Tuning a nanobody against 7,8-dihydroneopterin aldolase

We start with a nanobody that rests all three of its binding loops, the CDRs, on a largely helical patch of 7,8-dihydroneopterin aldolase from Bacillota. Every structure here is predicted, and every binding outcome is computed from those structures rather than measured.

The target sequence is: MDRITLTGMEFFGYHGVLPEENKLGQRFVVDLVLELDLHQAGLNDDLNATINYAEVYQEVRELVEDAHKPMKTIEALAELIVSMLWTKYSMLEHITITVHKPGAPVAGVFRDVSVTLER

The starting nanobody is: DVQLVESGGGLVQPGGSLRLSCAASGFRVSRNHMGWFRQAPGKEREFIGAIAIPLGTLYYADSEQGRFTISRDNSKNTLYLQMNSLRPEDTAVYYCAKYDYSAKNFDDPDYVDYWGQGTLVTVSS

Here is the predicted structure of the unmutated complex.
């Protein structure tokens, strides 16, 4: 399946279960794989036969950086982004999303925490 | 111009069955969280059930478990509510609902973007 990939979109967001996460914020990274038929866009140089990835970036940014309605879990944030994309972009056939929380306040030593959903 | 048009309401005897339809235009039923609510005279709008995107996951109010079934026909862009074993207390106006994509709780009408006009179901002997 043809795909549009947005990799390493970095945002500053307030999602988390802890009050200090909701107040102070932290870095989030989002990866998207958007599966759709791109044959017409490529064959005819047709902007209407594809998805505007600049718009997708801005839509994702609005959800991840929203300080007023933070999600408790990155699972819920990922589901919200998927629902937004699924509703707004009728050409989509499949979505893979990964939400990273590299600075997660966990008593442990690791490089990253992430959730991947396939929908 | 989003529109939801319910049909299939009417008078039915207790114990009977009825299938409600909700024809959608201006959006795809398959791409949106959709639901059914009802409102009896003098009461608040009551959640019946919902079908969620992208997987088609079904949610039903506890009180309606087993009697009502939500389905959709994506080729006709139509949502259905099959109601069985109807009782006089099921008498209400039945509403089709399209939720905002951010809906967390389908039983909360504040997440509904658009309502249909409603179709009256009367259950009477």
């Amino acid at each position: 399946m043809d795909r549009i990939t947005l990799t390493g979109m970095e945002f500053f967001g307030y999602h988390g279960v802890l009050p200090e996460e909701n107040k102070l914020g932290q870095r989030f990274v989002v990866d998207l794989v958007l599966e759709l038929d791109l044959h017409q866009a490529g064959l005819n140089d047709d902007l209407n036969a594809t998805i505007n990835y600049a718009e997708v970036y801005q839509e994702v940014r609005e959800l991840v950086e929203d300080a007023h309605k933070p999600m408790k879990t990155i699972e819920a944030l990922a589901e919200l982004i998927v629902s937004m994309l699924w509703t707004k972009y009728s050409m989509l056939e499949h979505i893979t999303i990964t939400v990273h929380k590299p600075g997660a306040p966990v008593a442990g030593v690791f490089r990253d925490v992430s959730v991947t959903l396939e929908r | 111009d989003v529109q939801l048009v319910e049909s299939g309401g009417g008078l039915v005897q207790p114990g009977g069955s009825l299938r409600l339809s909700c024809a959608a235009s201006g959006f795809r039923v398959s791409r949106n969280h959709m639901g059914w609510f009802r409102q009896a005279p003098g009461k608040e709008r009551e959640f019946i059930g919902a079908i969620a995107i992208p997987l088609g996951t079904l949610y039903y109010a506890d009180s309606e478990q087993g009697r009502f079934t939500i389905s959709r026909d994506n080729s006709k862009n139509t949502l259905y509510l099959q109601m069985n074993s109807l009782r006089p207390e099921d008498t209400a106006v039945y509403y089709c609902a399209k939720y905002d994509y951010s809906a967390k709780n389908f039983d909360d009408p504040d997440y509904v973007d658009y309502w249909g006009q409603g179709t009256l179901v009367t259950v009477s002997s």

Numbering runs sequentially along each chain, with no antibody scheme. In CDR1, Arg31 lies against the target's Trp86 and Ser90 and hydrogen-bonds to the backbone of Ser90 and Leu92, while its own backbone bonds to Thr87. In CDR2, Ile53, Pro54 and Leu55 together cover the target's Ser83, Trp86 and Arg119. In CDR3, Tyr101 sits among the target's Leu63, Leu80, Ser83, Met84 and Thr87, and Lys104 reaches Met71 in a target loop. This design is the current lead, and each round makes its replacements in whichever nanobody holds that place.

Round one changes Arg31 to Asp, Leu55 to Asn and Tyr101 to Ser. Computed binding goes down sharply, and no reliable pose emerges. Each loop trades a contacting side chain for a short polar one, which probably leaves less to cover the target's Trp86, Arg119 and helical face.

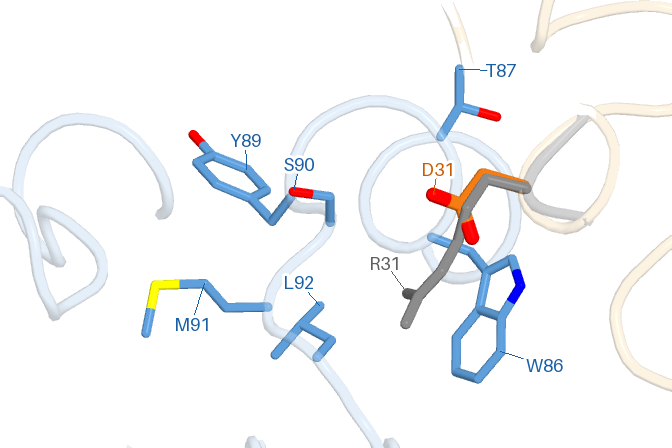
Arg31 to Asp is overlaid on the earlier pose near target Trp86, Ser90 and Leu92, with the old side chain gray, the new one orange and target residues blue. Here and below, any dashes link polar atoms that lie close in one sampled model; the discussion ignores those that don't recur across predictions.

Round two takes Tyr101 to Phe, Ala103 to Pro and Tyr111 to Gly. The variant comes out far behind in the prediction and cannot be placed with confidence. Of the three original residues, only Tyr101 steadily touches the target, but contacts cannot tell us which replacement is responsible.

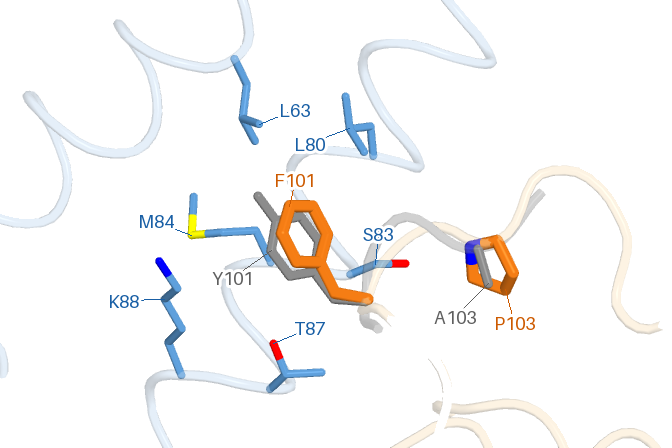
Tyr101 to Phe and Ala103 to Pro are shown with target Leu63, Leu80, Met84 and Thr87.

In round three we have Ser30 to Phe, Arg31 to Ile and Ser102 to Trp. This is predicted to be very harmful, and the pose is uncertain. The serines only graze the target's Trp86 and Leu80, respectively. Large rings might crowd those edges, and isoleucine cannot supply arginine's side-chain hydrogen bonds.

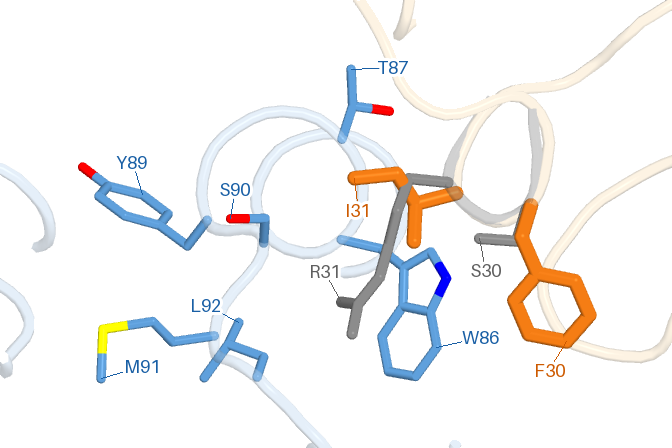
Arg31 to Ile and Ser30 to Phe are overlaid on the earlier pose beside target Trp86, Thr87 and Ser90.

Round four combines Arg31 to Tyr, Pro54 to Gln and Ser102 to Phe, and is expected to reduce affinity greatly. Again there is no dependable pose. Tyrosine may be a poor substitute for arginine along the target's backbone, and flexible glutamine may lose proline's fit against target Trp86 and Arg119.

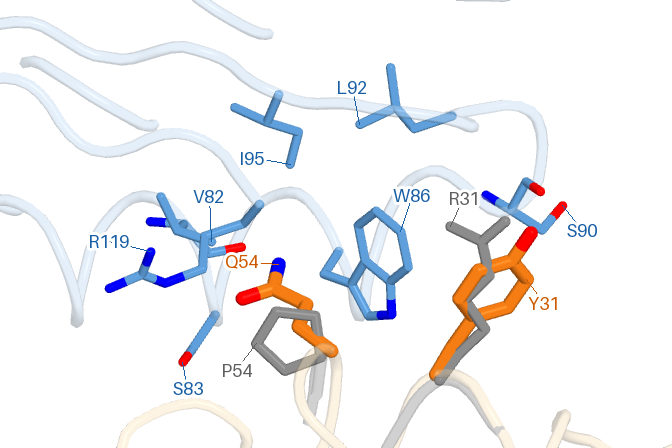
Arg31 to Tyr and Pro54 to Gln are laid onto the earlier pose near target Trp86, Ser90 and Arg119.

With Ser30 to Thr, Pro54 to Glu and Lys104 to Arg, in round five, computed binding goes down. Glu54 keeps contact with target Arg119 and gains a hydrogen bond to Ser83, but it leaves Trp86 and brings its negative charge close to the target's Glu79. Repulsion and lost packing plausibly outweigh the new bond. Arg104 meets target Met71 as lysine does, and Thr30 makes no lasting contact.

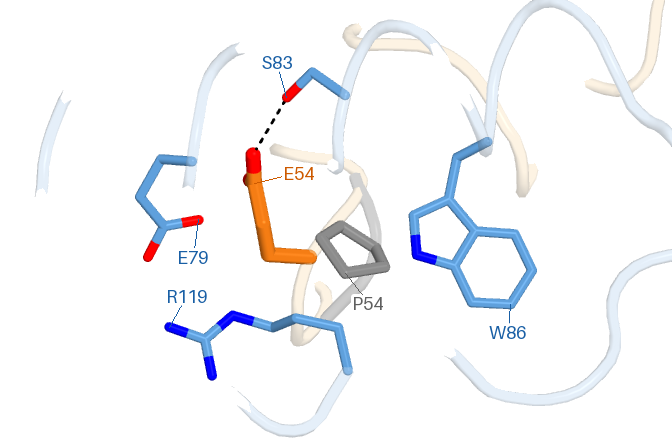
Pro54 to Glu appears among target Glu79, Ser83, Trp86 and Arg119.

Round six brings Ala103 to Pro, Lys104 to Phe and Asp110 to Glu. Computed binding goes up, and all three enter the current lead. Where alanine has no steady contact, Pro103 rests on the target's Glu79, Leu80 and Ser83. Phe104 keeps target Met71 and adds Ala76 and Leu80, a nonpolar patch that should suit a ring better than a charged lysine. Target Ser83 also gains a hydrogen bond from the nanobody's His33 and loses its contact with Tyr101. Glu110 stays off the interface, so the added packing is the likely explanation.

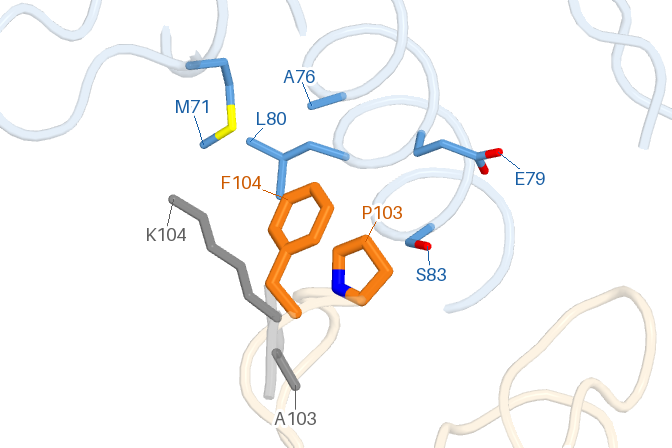
Lys104 to Phe and Ala103 to Pro are shown against target Met71, Ala76, Glu79, Leu80 and Ser83.

Round seven pairs Gly56 to Asp with Tyr101 to Phe. The pair is predicted to be helpful, and both are carried forward. Asp56 has no stable partner, and Phe101 touches the same target residues as tyrosine: Leu63, Leu80, Met84 and Thr87. The contacts therefore do not explain the gain, though this mostly greasy site may prefer a ring without a hydroxyl. With Phe101 and Pro103 both now in the current lead, Tyr111 to Gly becomes the main suspect in round two.

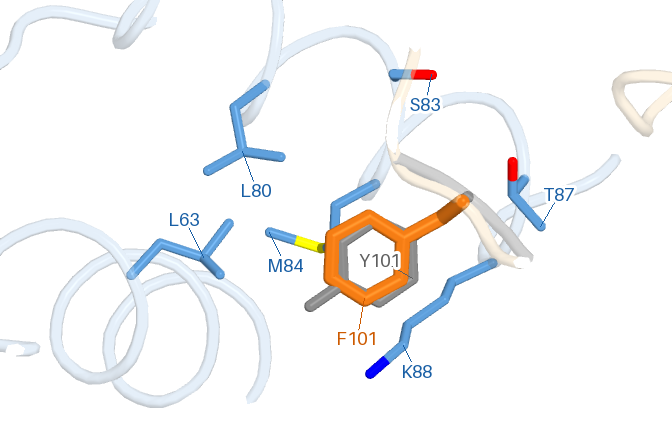
Tyr101 to Phe is seen with target Leu63, Leu80, Met84 and Thr87.

Round eight changes Phe101 to Tyr, Pro103 to Ala and Asp107 to Glu, and comes out behind in the prediction. Ala103 gives up proline's contacts with the helix. Tyr101 picks up target Ser83 but loses Leu63 and Thr87, and the nanobody's Phe104 slips off target Ala76. Position 107 has no steady contact either way, so a looser CDR3 fit seems likely.

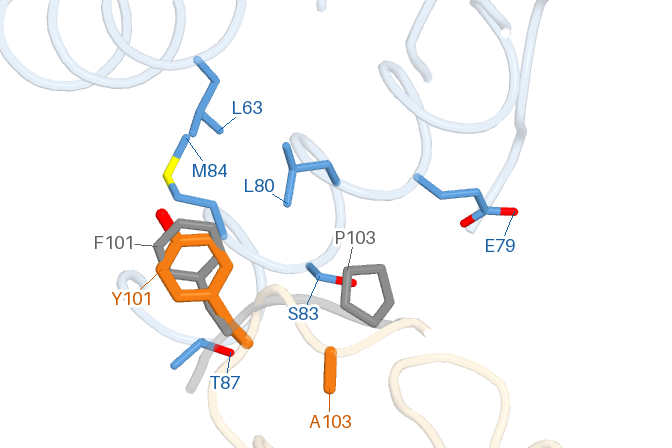
Phe101 to Tyr and Pro103 to Ala are drawn with target Leu63, Glu79, Leu80 and Ser83.

For round nine, the replacements are Arg31 to His, Pro54 to Leu and Phe104 to His. They are expected to reduce affinity severely, and they yield no trustworthy pose. Histidine lacks arginine's reach toward the target's backbone, and it is more polar than phenylalanine against target Met71, Ala76 and Leu80. Either could matter, as could losing the proline.

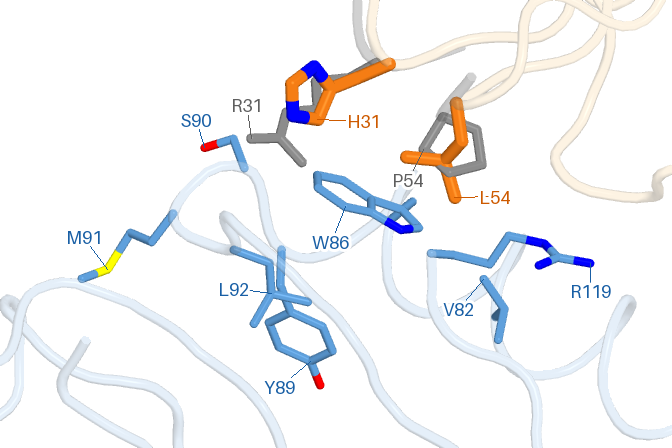
Arg31 to His and Pro54 to Leu appear near target Trp86, Ser90, Leu92 and Arg119.

Round ten takes Arg28 to Pro, Ser30 to Trp and Asn105 to His. This variant comes out ahead in the prediction and becomes the current lead. The contacts offer no explanation: Trp30 only brushes target Trp86, as serine does, and positions 28 and 105 have no steady partner before or after. An effect on loop shape is one possibility.

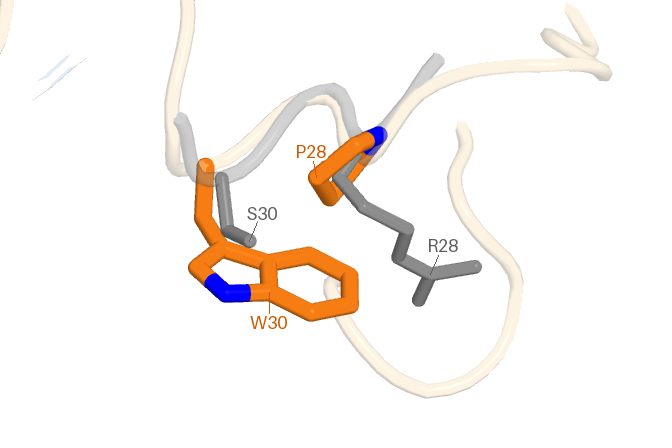
Ser30 to Trp and Arg28 to Pro are shown, with no target residue near enough to draw.

Round eleven, with His33 to Thr, Phe101 to Tyr and Phe104 to Val, sends computed binding far down and leaves the pose unresolved. Threonine may be too short for histidine's hydrogen bond to target Ser83, and valine too small to span the target's Met71, Ala76 and Leu80. The hydroxyl also returns at position 101, so we cannot assign the loss.

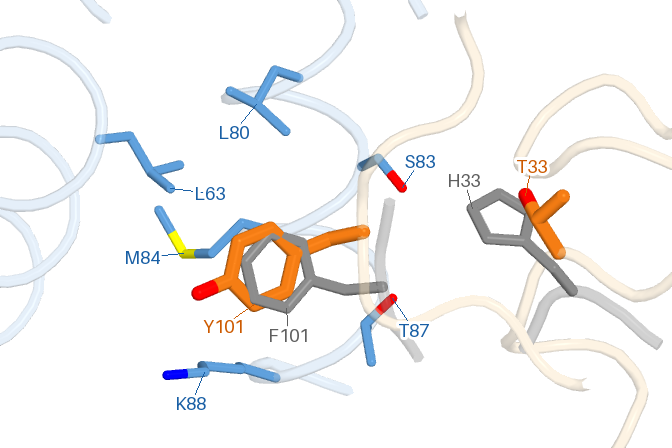
Phe101 to Tyr and His33 to Thr are shown with target Leu80, Ser83, Met84 and Thr87.

Round twelve changes Ile53 to Tyr and Leu55 to Met, which is predicted to be strongly harmful. Tyr53 still touches target Trp86, but both Met55 and the unchanged Pro54 are out of steady contact with target Arg119. The original compact side chains may be what lets CDR2 bridge those two residues.

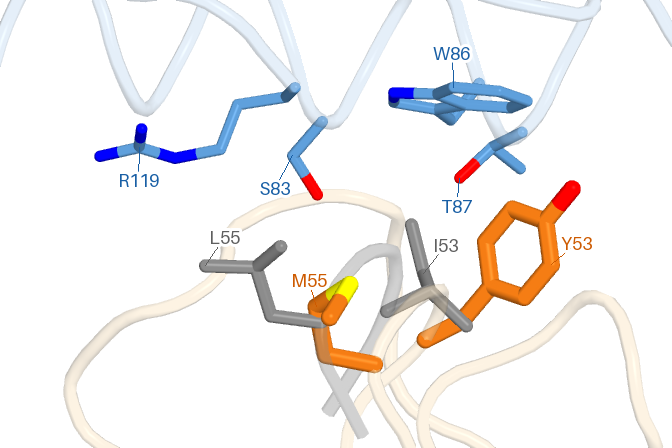
Ile53 to Tyr and Leu55 to Met appear beside target Ser83, Trp86, Thr87 and Arg119.

In round thirteen, Phe101 to Tyr, Pro103 to Ala and Glu110 to Asp are together expected to reduce affinity. Ala103 loses its hold on the helix, and Tyr101 loses target Leu63 and Thr87. The current lead hydrogen-bonds to target Ser83 through both His33 and the backbone of Phe101, and both bonds disappear, although tyrosine touches that serine. Position 110 remains off the interface.

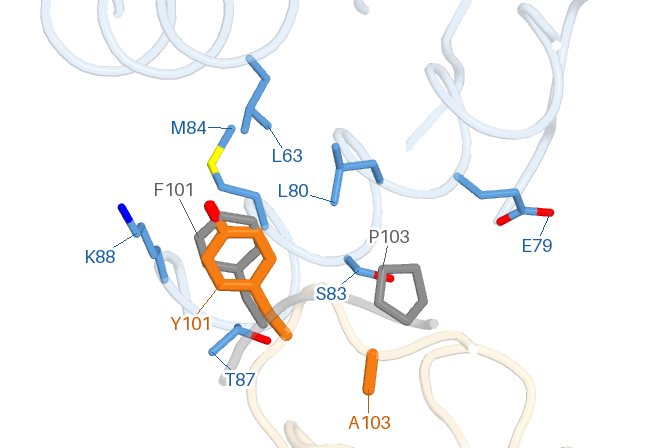
Phe101 to Tyr and Pro103 to Ala are seen with target Leu63, Glu79, Ser83 and Thr87.

Round fourteen makes the replacements Asn32 to Val, Phe101 to Trp and Ser102 to Asn. It falls far behind in the prediction. Yet Trp101 keeps phenylalanine's contacts, and positions 32 and 102 still only skim the target. The nanobody's Pro103 loses target Glu79, perhaps displaced by the larger ring, but that hardly explains so large a drop.

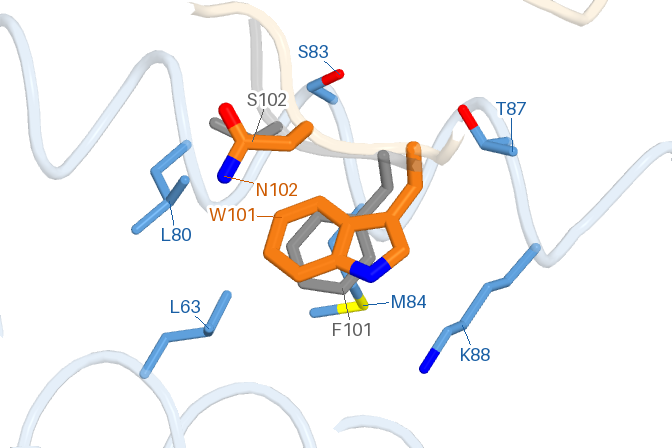
Phe101 to Trp and Ser102 to Asn are drawn with target Leu63, Leu80, Ser83 and Met84.

Round fifteen combines Leu55 to Pro, Phe101 to Tyr and Pro103 to Ala. Computed binding goes down steeply. This time Tyr101 retains phenylalanine's packing partners, but the backbone bond to target Ser83 goes, as do the contacts of position 103. Pro55 still touches target Arg119. The drop exceeds those of rounds eight and thirteen, which hints that a second consecutive proline strains CDR2.

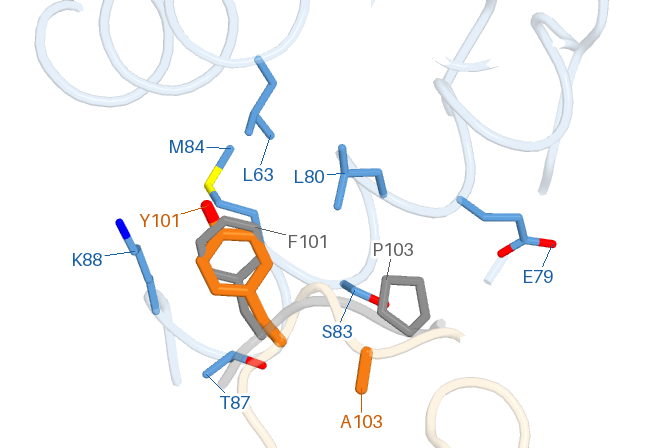
Phe101 to Tyr and Pro103 to Ala appear against target Glu79, Leu80, Ser83 and Met84.

Round sixteen, Phe101 to Asp with Phe104 to Met, is predicted to be highly harmful and gives no credible pose. Both rings that cover target Leu80 are gone. Placing a carboxylate among the target's Leu63, Leu80 and Met84 is probably costly, though the methionine's share is unknown.

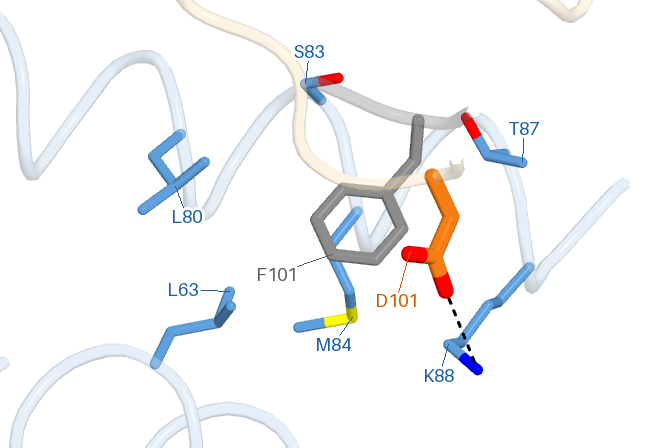
Phe101 to Asp is shown among target Leu63, Leu80, Met84 and Thr87.

Round seventeen changes Trp30 to Ser, Arg31 to Val and Asn32 to Gly, and is expected to reduce affinity by a wide margin. In the current lead, Arg31 hydrogen-bonds to the target's backbone at Trp86, Tyr89, Ser90 and Leu92. Valine merely touches target Thr87 and Ser90, and its two neighbors lose their faint contacts. CDR2 is affected too: Ile53 gains target Thr87, while Pro54 and Leu55 lose Arg119. This suggests that CDR1 helps position the loop beside it.

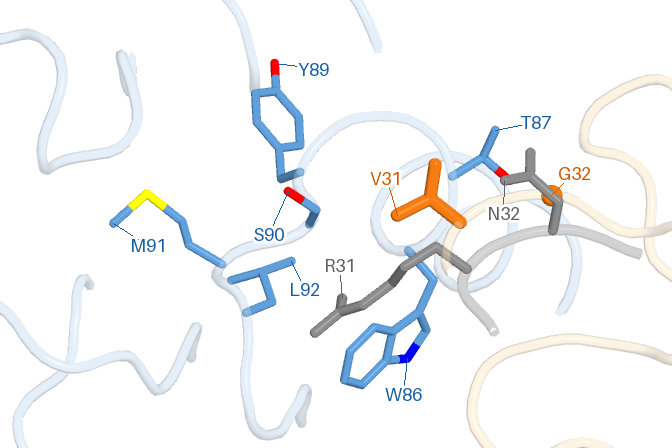
Arg31 to Val and Asn32 to Gly are seen near target Trp86, Thr87, Tyr89, Ser90 and Leu92.

The best design overall is therefore the one from round ten, far ahead of the start in the prediction. It carries Arg28 to Pro, Ser30 to Trp, Gly56 to Asp, Tyr101 to Phe, Ala103 to Pro, Lys104 to Phe, Asn105 to His and Asp110 to Glu, and its interface is modelled with confidence.

Its sequence is: DVQLVESGGGLVQPGGSLRLSCAASGFPVWRNHMGWFRQAPGKEREFIGAIAIPLDTLYYADSEQGRFTISRDNSKNTLYLQMNSLRPEDTAVYYCAKYDFSPFHFDDPEYVDYWGQGTLVTVSS

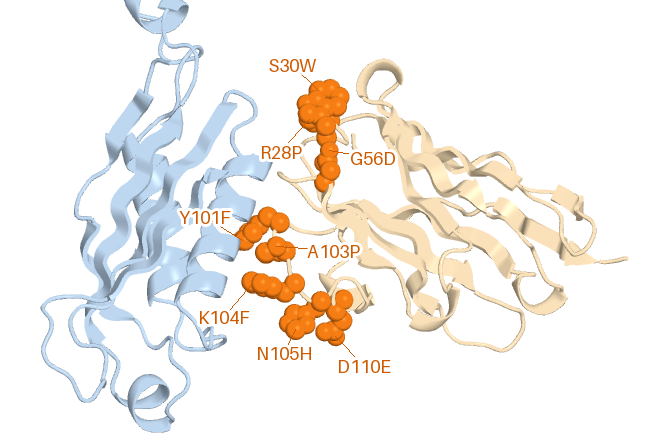
The whole final complex shows the target in pale blue and the nanobody in pale orange, with side chains that differ from the start as orange spheres.

So what does this target want? The predictions favor a nonpolar CDR3 against its helical face: Phe101 on target Leu63, Leu80, Met84 and Thr87, Pro103 on target Glu79, Leu80 and Ser83, and Phe104 on target Met71, Ala76 and Leu80. They favor a long hydrogen-bond donor, Arg31, for the target backbone around Ser90, and His33 as a partner for target Ser83. In CDR2, they favor the compact nonpolar run of Ile53, Pro54 and Leu55 across target Trp86 and Arg119.

They disfavor designs that replace Arg31, disturb that CDR2 run, put an acid near target Glu79, or strip the nanobody's Tyr111 to glycine. The same goes for a small polar, charged or oversized residue at 101, a return to alanine at 103, and giving up phenylalanine at 104. Because the replacements always come in groups, each preference for a single position remains an inference.